# Mutating a nanobody against a PTS lactose transporter subunit

The target is PTS lactose transporter subunit IIB from Youngiibacter.

Target sequence: MIRIVLLCGGGMSTSILMKRMQAEADKRGLEAEISAFGEGHLPKVIPYADVILLGPQIRFSFRRISEECTKCGIPSAMIPHSDYGLMDGKKVLALAERLMEEGKST

Starting nanobody, numbered sequentially along the chain: QVQLQESGGGLVQAGGSLRLSCAASGNIDSNYVLGWYRQAPGKEREFVAGIYESSTRYADSVKGRFTISRDNAKNTVYLQMNSLKPEDTAVYYCAAFGLFTPADYWGQGTQVTVSS

Folding the sequences together gives this model.
Amino acid sequence: MIRIVLLCGGGMSTSILMKRMQAEADKRGLEAEISAFGEGHLPKVIPYADVILLGPQIRFSFRRISEECTKCGIPSAMIPHSDYGLMDGKKVLALAERLMEEGKST
Amino acid sequence: QVQLQESGGGLVQAGGSLRLSCAASGNIDSNYVLGWYRQAPGKEREFVAGIYESSTRYADSVKGRFTISRDNAKNTVYLQMNSLKPEDTAVYYCAAFGLFTPADYWGQGTQVTVSS
């Protein structure tokens, strides 16, 4: 089970992106739990998430959130603006997977 | 409605151990994320340890020294703190968050002071 958390400003684009990510995970037989939260919920997602992806609407908070994630051993990255805007579930899921693979370490 | 009460703080010498307890009054089920945060004087509150279902997470600064655990029958969360360092000195807060609901609860805090 892979717990993928999106930190976003919310809205319909995030909901569609999540559904497309889940559909791609299901198609590949990947057990994934994909959820979205506003950036103010970071404290509660830290113990839950395996990877945290940030939406472009909160780009100004990226440095702070990324530093917190790093202190807790959680891989994080900004979702590329184009992938978010096109709601590209496949590419965003692949980003999450790559971050988790790179974050697996000693 | 949930109320959280921390206990077990105190003064301890470096290298020592303490066990913090957080008793919850009210319904805390498996959908709550439970955790410990701390705030040293003049610093921002920072994450220490958290537990959701069987998954645990620790800040890098405490990993290998601190252990979070949960007793659902007693409605209590524990933080076992070993090999304490002066930089662990802070007020420690228990927190309970409804993961998929807007329920966020914080305790009042318990002081931990580690002398060199």

All structures and binding effects described here are predicted by computation; none is an experimental measurement.

## Trial 1: A59Q

The starting nanobody is our first reference. Its Ala59, in CDR2, only grazes the target's Lys71 and Cys72. With A59Q, predicted binding is improved, and this design becomes the reference. Gln59 rests against Lys71, so the longer, neutral side chain probably fills space that a methyl group leaves open.

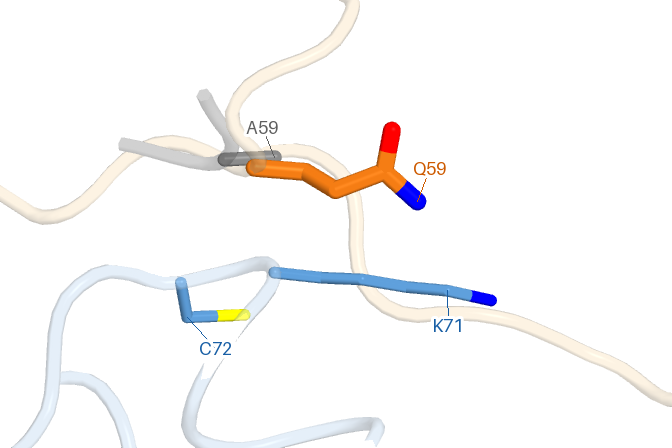
A59Q beside target Lys71 and Cys72, with the old side chain gray, the new one orange and target residues blue. Dashes in these pictures mark polar contacts in a single prediction; only those that persist from model to model count as bonds in the text.

## Trial 2: G50M/Y52M

In CDR2, Gly50 lies just within reach of the target's Pro47, while Tyr52 leans on target Arg3 and Tyr48. The double mutant is far less likely to bind, by the model, and is dropped. It cannot be placed reliably on the target. Crowding at position 50 or loss of the aromatic ring at 52 could be responsible.

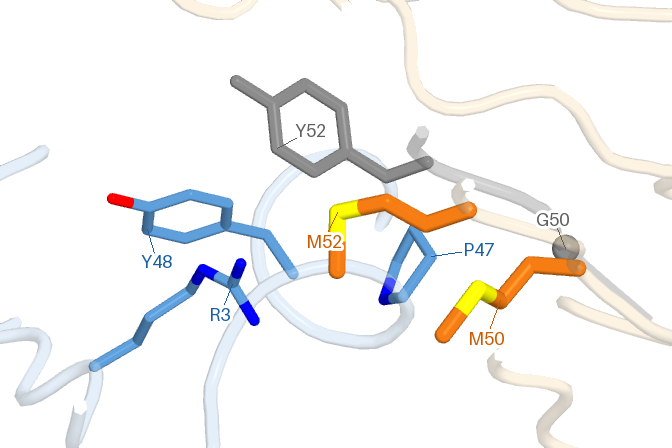
G50M and Y52M with target Arg3, Pro47 and Tyr48.

## Trial 3: Y52F/F100Y

This pair removes the hydroxyl from Tyr52 and adds one to CDR3's Phe100, which sits against the target's Phe37. Predicted binding is essentially unchanged, and the reference stays.

Phe52 keeps the contacts with target Arg3 and Tyr48, suggesting that the ring matters more than its hydroxyl. Tyr100 only brushes target Glu33. Elsewhere, the nanobody's Val33 gains contact with Tyr48 and its Leu99 loses a backbone hydrogen bond to target Lys44, so gains and losses may cancel.

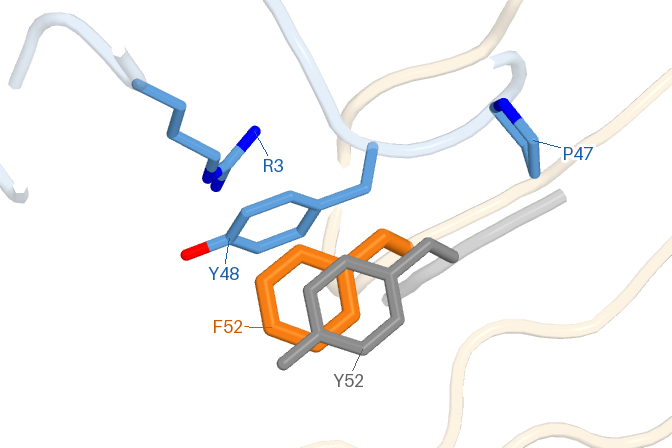
Y52F with target Arg3, Pro47 and Tyr48.

## Trial 4: V33M

Val33, in CDR1, rests on the target's Pro47. The methionine variant is expected to be a weaker binder and is not kept.

Met33 reaches target Lys44 and Tyr48 as well as Pro47, but the nanobody's Arg57 loses Pro47 and its Leu99 loses the backbone hydrogen bond to Lys44. The longer side chain seems to gain its contacts at the expense of its neighbors.

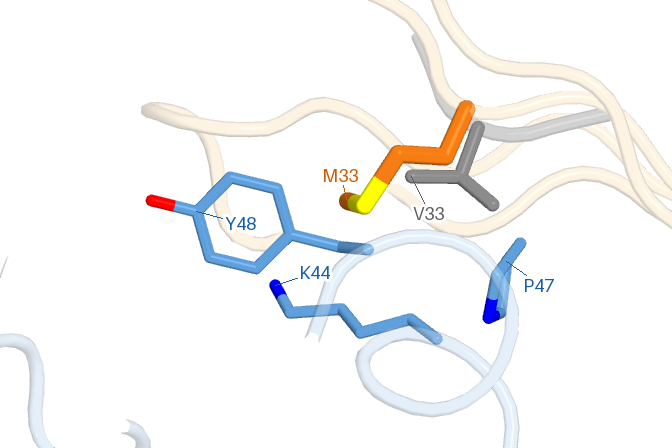
V33M with target Lys44, Pro47 and Tyr48.

## Trial 5: G50L

Gly50, marginally in contact with the target's Pro47, now changes alone. Leucine is predicted to destabilize the complex severely, and glycine stays. No dependable binding geometry emerges. There is probably no room for a bulky side chain here, which could also account for trial 2.

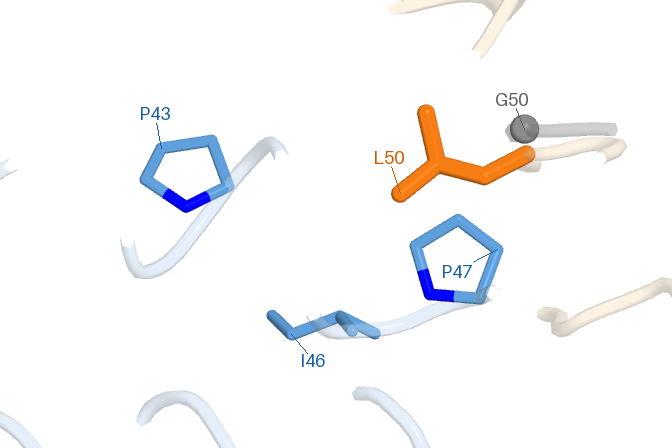
G50L with target Pro43, Ile46 and Pro47.

## Trial 6: Y52M/E53D

Both CDR2 residues engage the target's Arg3: Tyr52 lies against it and target Tyr48, and Glu53 forms a salt bridge with it. Predicted binding is sharply reduced, so the reference stands.

The model finds no convincing arrangement for this complex. Aspartate keeps the charge but has less reach, and methionine lacks a flat face to lay against arginine. Either change could matter.

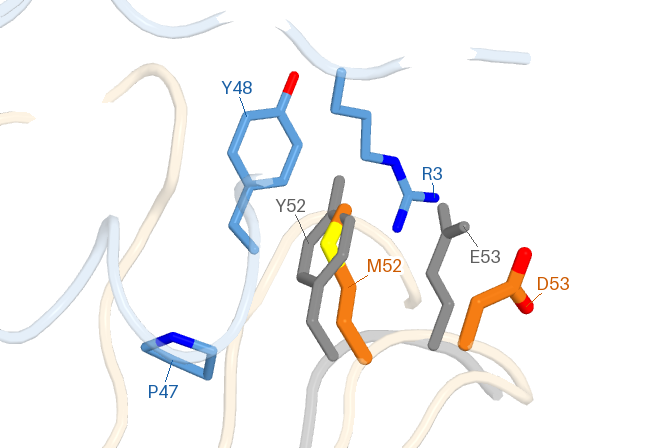
Y52M and E53D with target Arg3, Pro47 and Tyr48.

## Trial 7: S55E/F97W

Ser55 in CDR2 hydrogen-bonds to the target's Arg3, and Phe97 in CDR3 sits against target Pro43 and Lys44. This variant is expected to be a much weaker binder and is discarded.

Its position on the target is uncertain. Tryptophan may be too large for the site, or a second glutamate may fit poorly beside the nanobody's Glu53; the trial cannot separate the two.

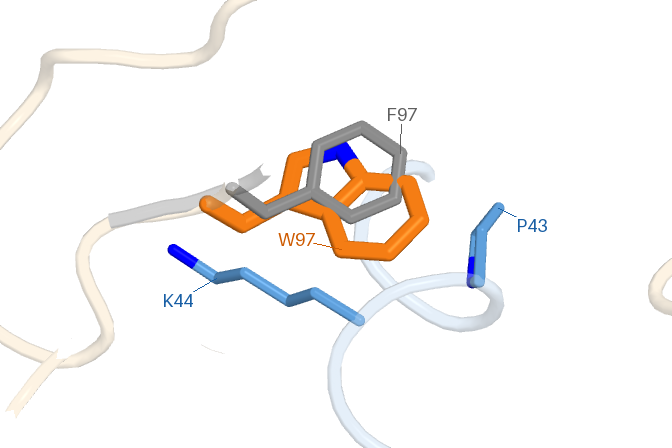
F97W with target Pro43 and Lys44.

## Trial 8: N31D/E53G

Asn31 in CDR1 has no persistent contact with the target, whereas Glu53 makes the salt bridge to target Arg3. The pair is predicted to destabilize the complex and is not carried forward. Neither Asp31 nor Gly53 holds a contact. Losing the salt bridge is the simplest explanation, although an indirect effect of Asp31 remains possible.

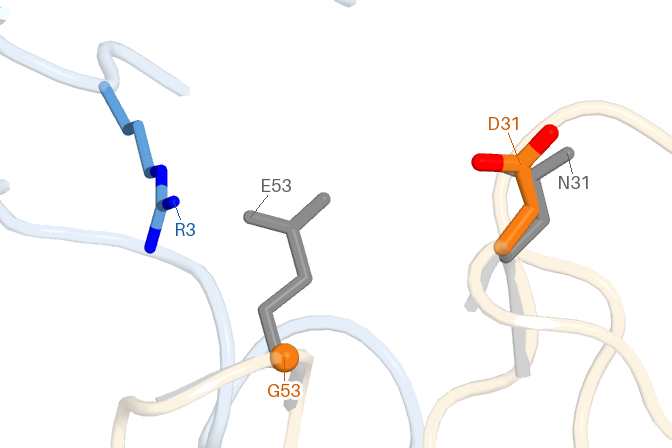
N31D and E53G, with target Arg3.

## Trial 9: I51L/L99V

Ile51 in CDR2 skims the target's Pro47. Leu99 in CDR3 lies against target Phe37 and Tyr48, and its backbone hydrogen-bonds to Lys44. By the model, this design is more likely to bind, and it becomes the reference.

Leu51 remains peripheral, and Val99 keeps only Tyr48. The nanobody's Phe100 loses Phe37 and its Thr101 loses a backbone bond to Lys44, while framework Trp106 gains contact with target Pro43. CDR3 may be settling differently, but the contacts do not readily explain the gain, and neither mutation can take sole credit.

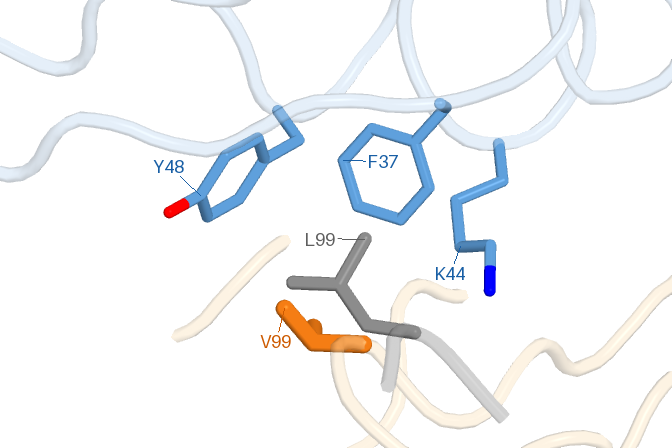
L99V with target Phe37, Lys44 and Tyr48.

## Trial 10: Q59E

In the current reference, Gln59 nestles against the target's Lys71 and Cys72. Glutamate makes the nanobody far less likely to bind, by the model, so glutamine is retained.

No trustworthy complex is obtained, even though an acid near a lysine looks attractive. The two side chains are nearly the same shape, which implicates the charge. A carboxylate may be costly to shield from water here, especially beside the nanobody's Asp60.

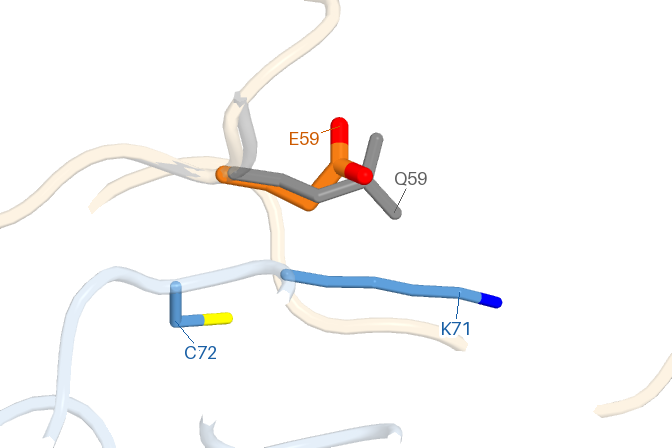
Q59E with target Lys71 and Cys72.

## Trial 11: E53Y/V99D

Glu53 pairs with the target's Arg3, and Val99 contacts target Tyr48. Predicted binding is greatly reduced, and both mutations are dropped. The model cannot settle on a binding mode. Tyrosine cannot make the salt bridge, and aspartate brings charge to a hydrophobic contact, so there are plausible costs at both sites.

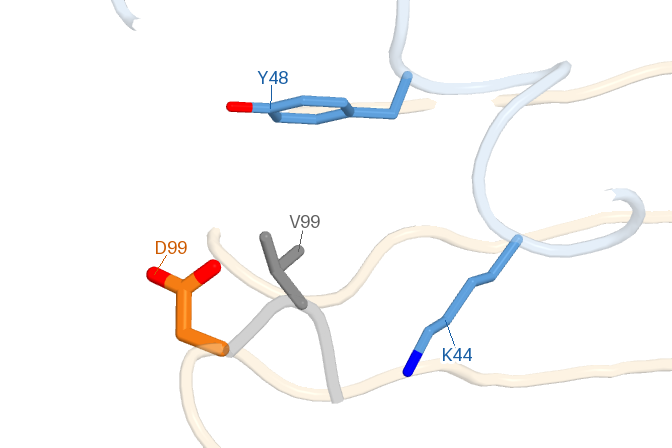
V99D with target Lys44 and Tyr48.

## Trial 12: G98R

Gly98 in CDR3 hydrogen-bonds through its backbone to the target's Lys44. Arginine leaves predicted binding about the same and is not adopted. Arg98 keeps that bond and adds no contact. Its side chain probably points away from the target, which would explain why so large a change is tolerated.

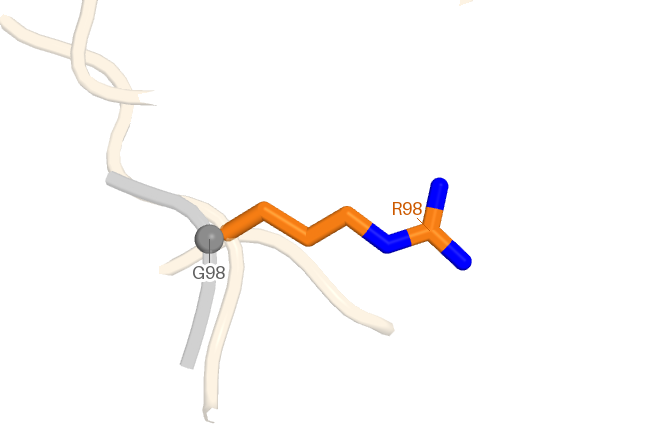
G98R, with no target residue close enough to be drawn.

## Trial 13: G98L/D104E

Gly98, with its backbone bond to the target's Lys44, now changes together with CDR3's Asp104, which lightly touches target His41 and Lys44. The result is expected to be a stronger binder and becomes the reference.

Leu98 preserves the bond, Glu104 makes no lasting contact, and the nanobody's Thr101 regains its backbone bond to Lys44. The benefit may come from a better-positioned loop, though we cannot assign it to either mutation.

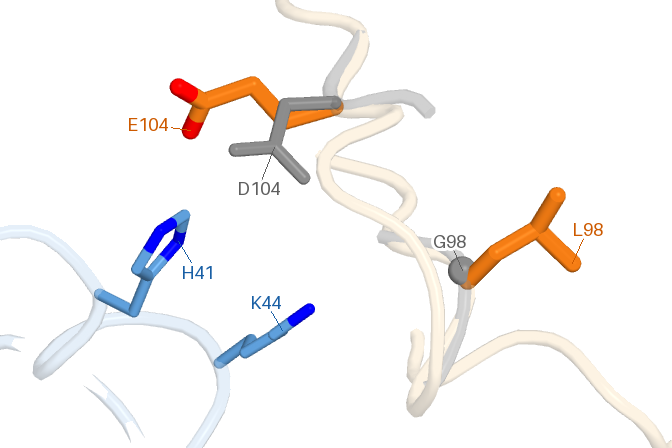
G98L and D104E with target His41 and Lys44.

## Trial 14: L51I/P102A

Leu51, at the fringe of the target's Pro47, reverts to isoleucine, and CDR3's Pro102, just touching target His41, becomes alanine. Predicted binding is effectively unchanged, so the reference is kept. Both new residues remain marginal, and the nanobody's Val33 picks up target Lys44. Neither position appears to contribute much directly.

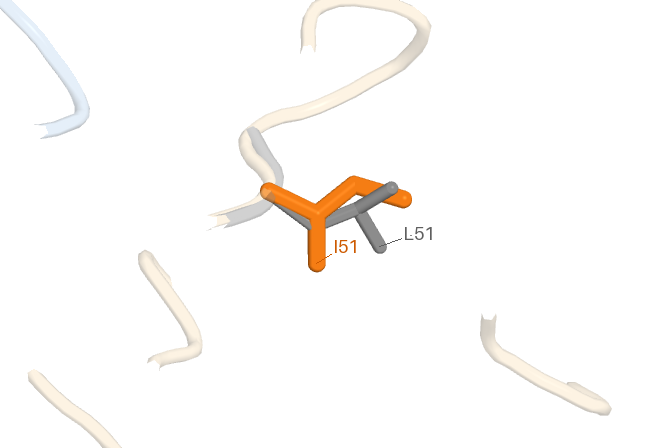
L51I, with no target residue near enough to be drawn.

## Trial 15: Y52F/E53Q

Tyr52 contacts the target's Arg3 and Tyr48, next to the salt bridge from Glu53 to Arg3. This combination is less likely to bind, by the model, and is set aside.

Phe52 preserves the ring contacts, and Gln53 still hydrogen-bonds to Arg3, but without a charge. Since Y52F was tolerated in trial 3, exchanging the salt bridge for a neutral bond is the likelier cause.

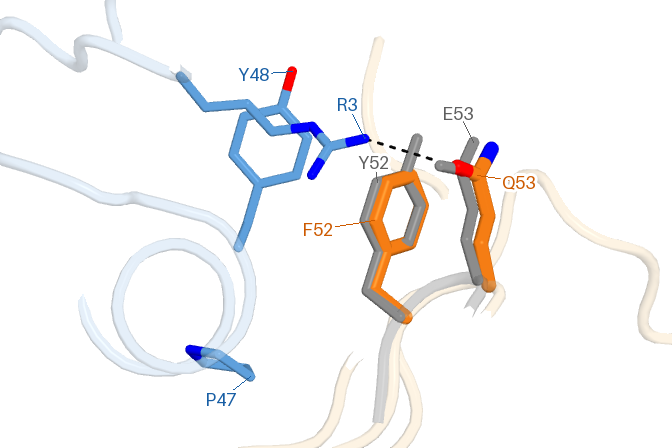
Y52F and E53Q with target Arg3, Pro47 and Tyr48.

## Trial 16: V33W/L98Y

Val33 sits on the target's Pro47, and Leu98 bonds through its backbone to target Lys44. The two aromatic replacements are predicted to destabilize the complex strongly, and neither is kept.

The nanobody has no well-defined placement. Position 98 has accepted arginine and leucine, whereas even methionine was unfavorable at 33, so crowding by Trp33 is the main suspect.

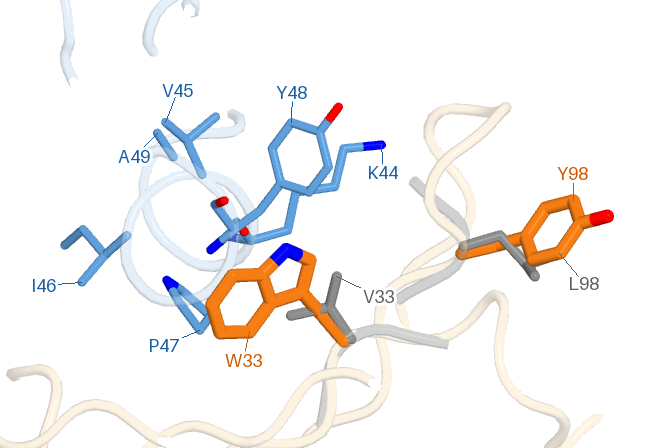
V33W and L98Y laid onto the earlier design's pose, with target Lys44, Val45, Ile46, Pro47, Tyr48 and Ala49.

## Trial 17: E53K/F97Y

Glu53 is the partner of the target's Arg3, and Phe97 lies against target Pro43 and Lys44. Predicted binding is reduced, leaving the reference in place.

Lys53, now the same charge as Arg3, hardly touches it. Tyr97 hydrogen-bonds to the backbone of target Lys44 and Val45 but leaves Pro43. The nanobody's Val99 and Phe100 gain target Phe37 and Ser35, respectively, yet the backbone bonds from residues 98, 99 and 101 to Lys44 are lost. Both the charge reversal and the rearranged loop could contribute.

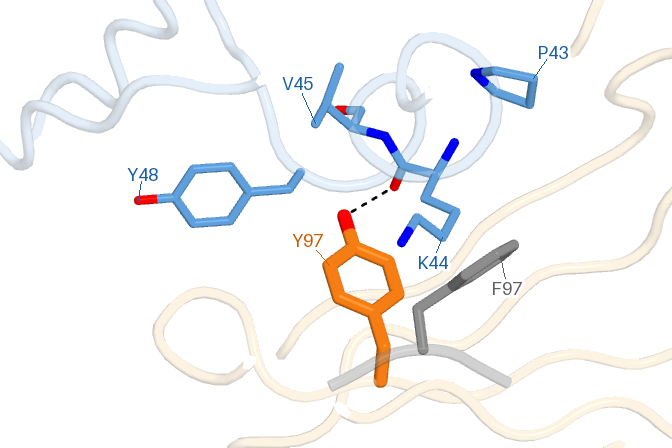
F97Y with target Pro43, Lys44, Val45 and Tyr48.

## What this target wants from a binder

The best design comes from trial 13 and carries I51L/A59Q/G98L/L99V/D104E. It is expected to be a much stronger binder than the starting nanobody, and its interface is modelled with confidence.

Final sequence: QVQLQESGGGLVQAGGSLRLSCAASGNIDSNYVLGWYRQAPGKEREFVAGLYESSTRYQDSVKGRFTISRDNAKNTVYLQMNSLKPEDTAVYYCAAFLVFTPAEYWGQGTQVTVSS

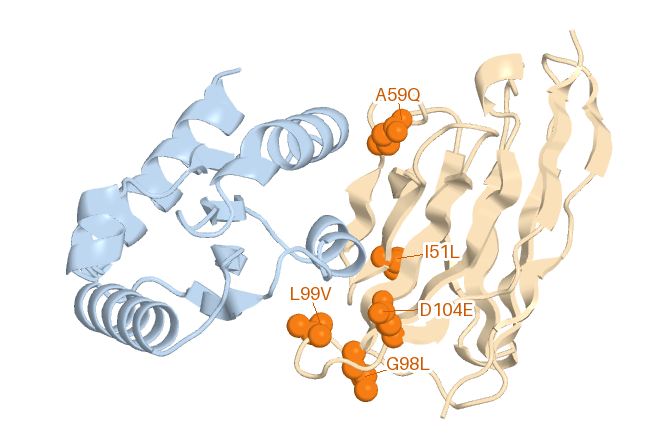
The final complex, with the target pale blue, the nanobody pale orange and side chains that differ from the start as orange spheres.

The predictions favor a close fit over the target's helical stretch from Pro43 to Tyr48. The nanobody's Tyr37, Phe97 and Trp106 surround Pro43, its Phe47 covers Ile46, Pro47 and Cys72, and compact valines at 33 and 99 meet Pro47 and Tyr48. The backbone of CDR3 residues 98, 99 and 101 holds target Lys44, so loop shape appears to matter more than the side chain at 98. Binder Tyr37 and Arg57 also hydrogen-bond to the target's backbone, although they, Phe47 and Trp106 were never varied.

At target Arg3, the predictions favor an aromatic ring at binder position 52 and glutamate at 53. Every variant replacing Glu53 fares worse, though each carries a second mutation. At target Lys71 and Cys72, they favor neutral glutamine at 59, alongside Asp60 and its backbone bond to Lys71.

The clearest things to avoid are bulk at binder positions 33 and 50 and a negative charge at 59. Enlarging Phe97, putting methionine at 52 and placing an acid at 55 or 99 are also suspect, but on the evidence of paired mutations only.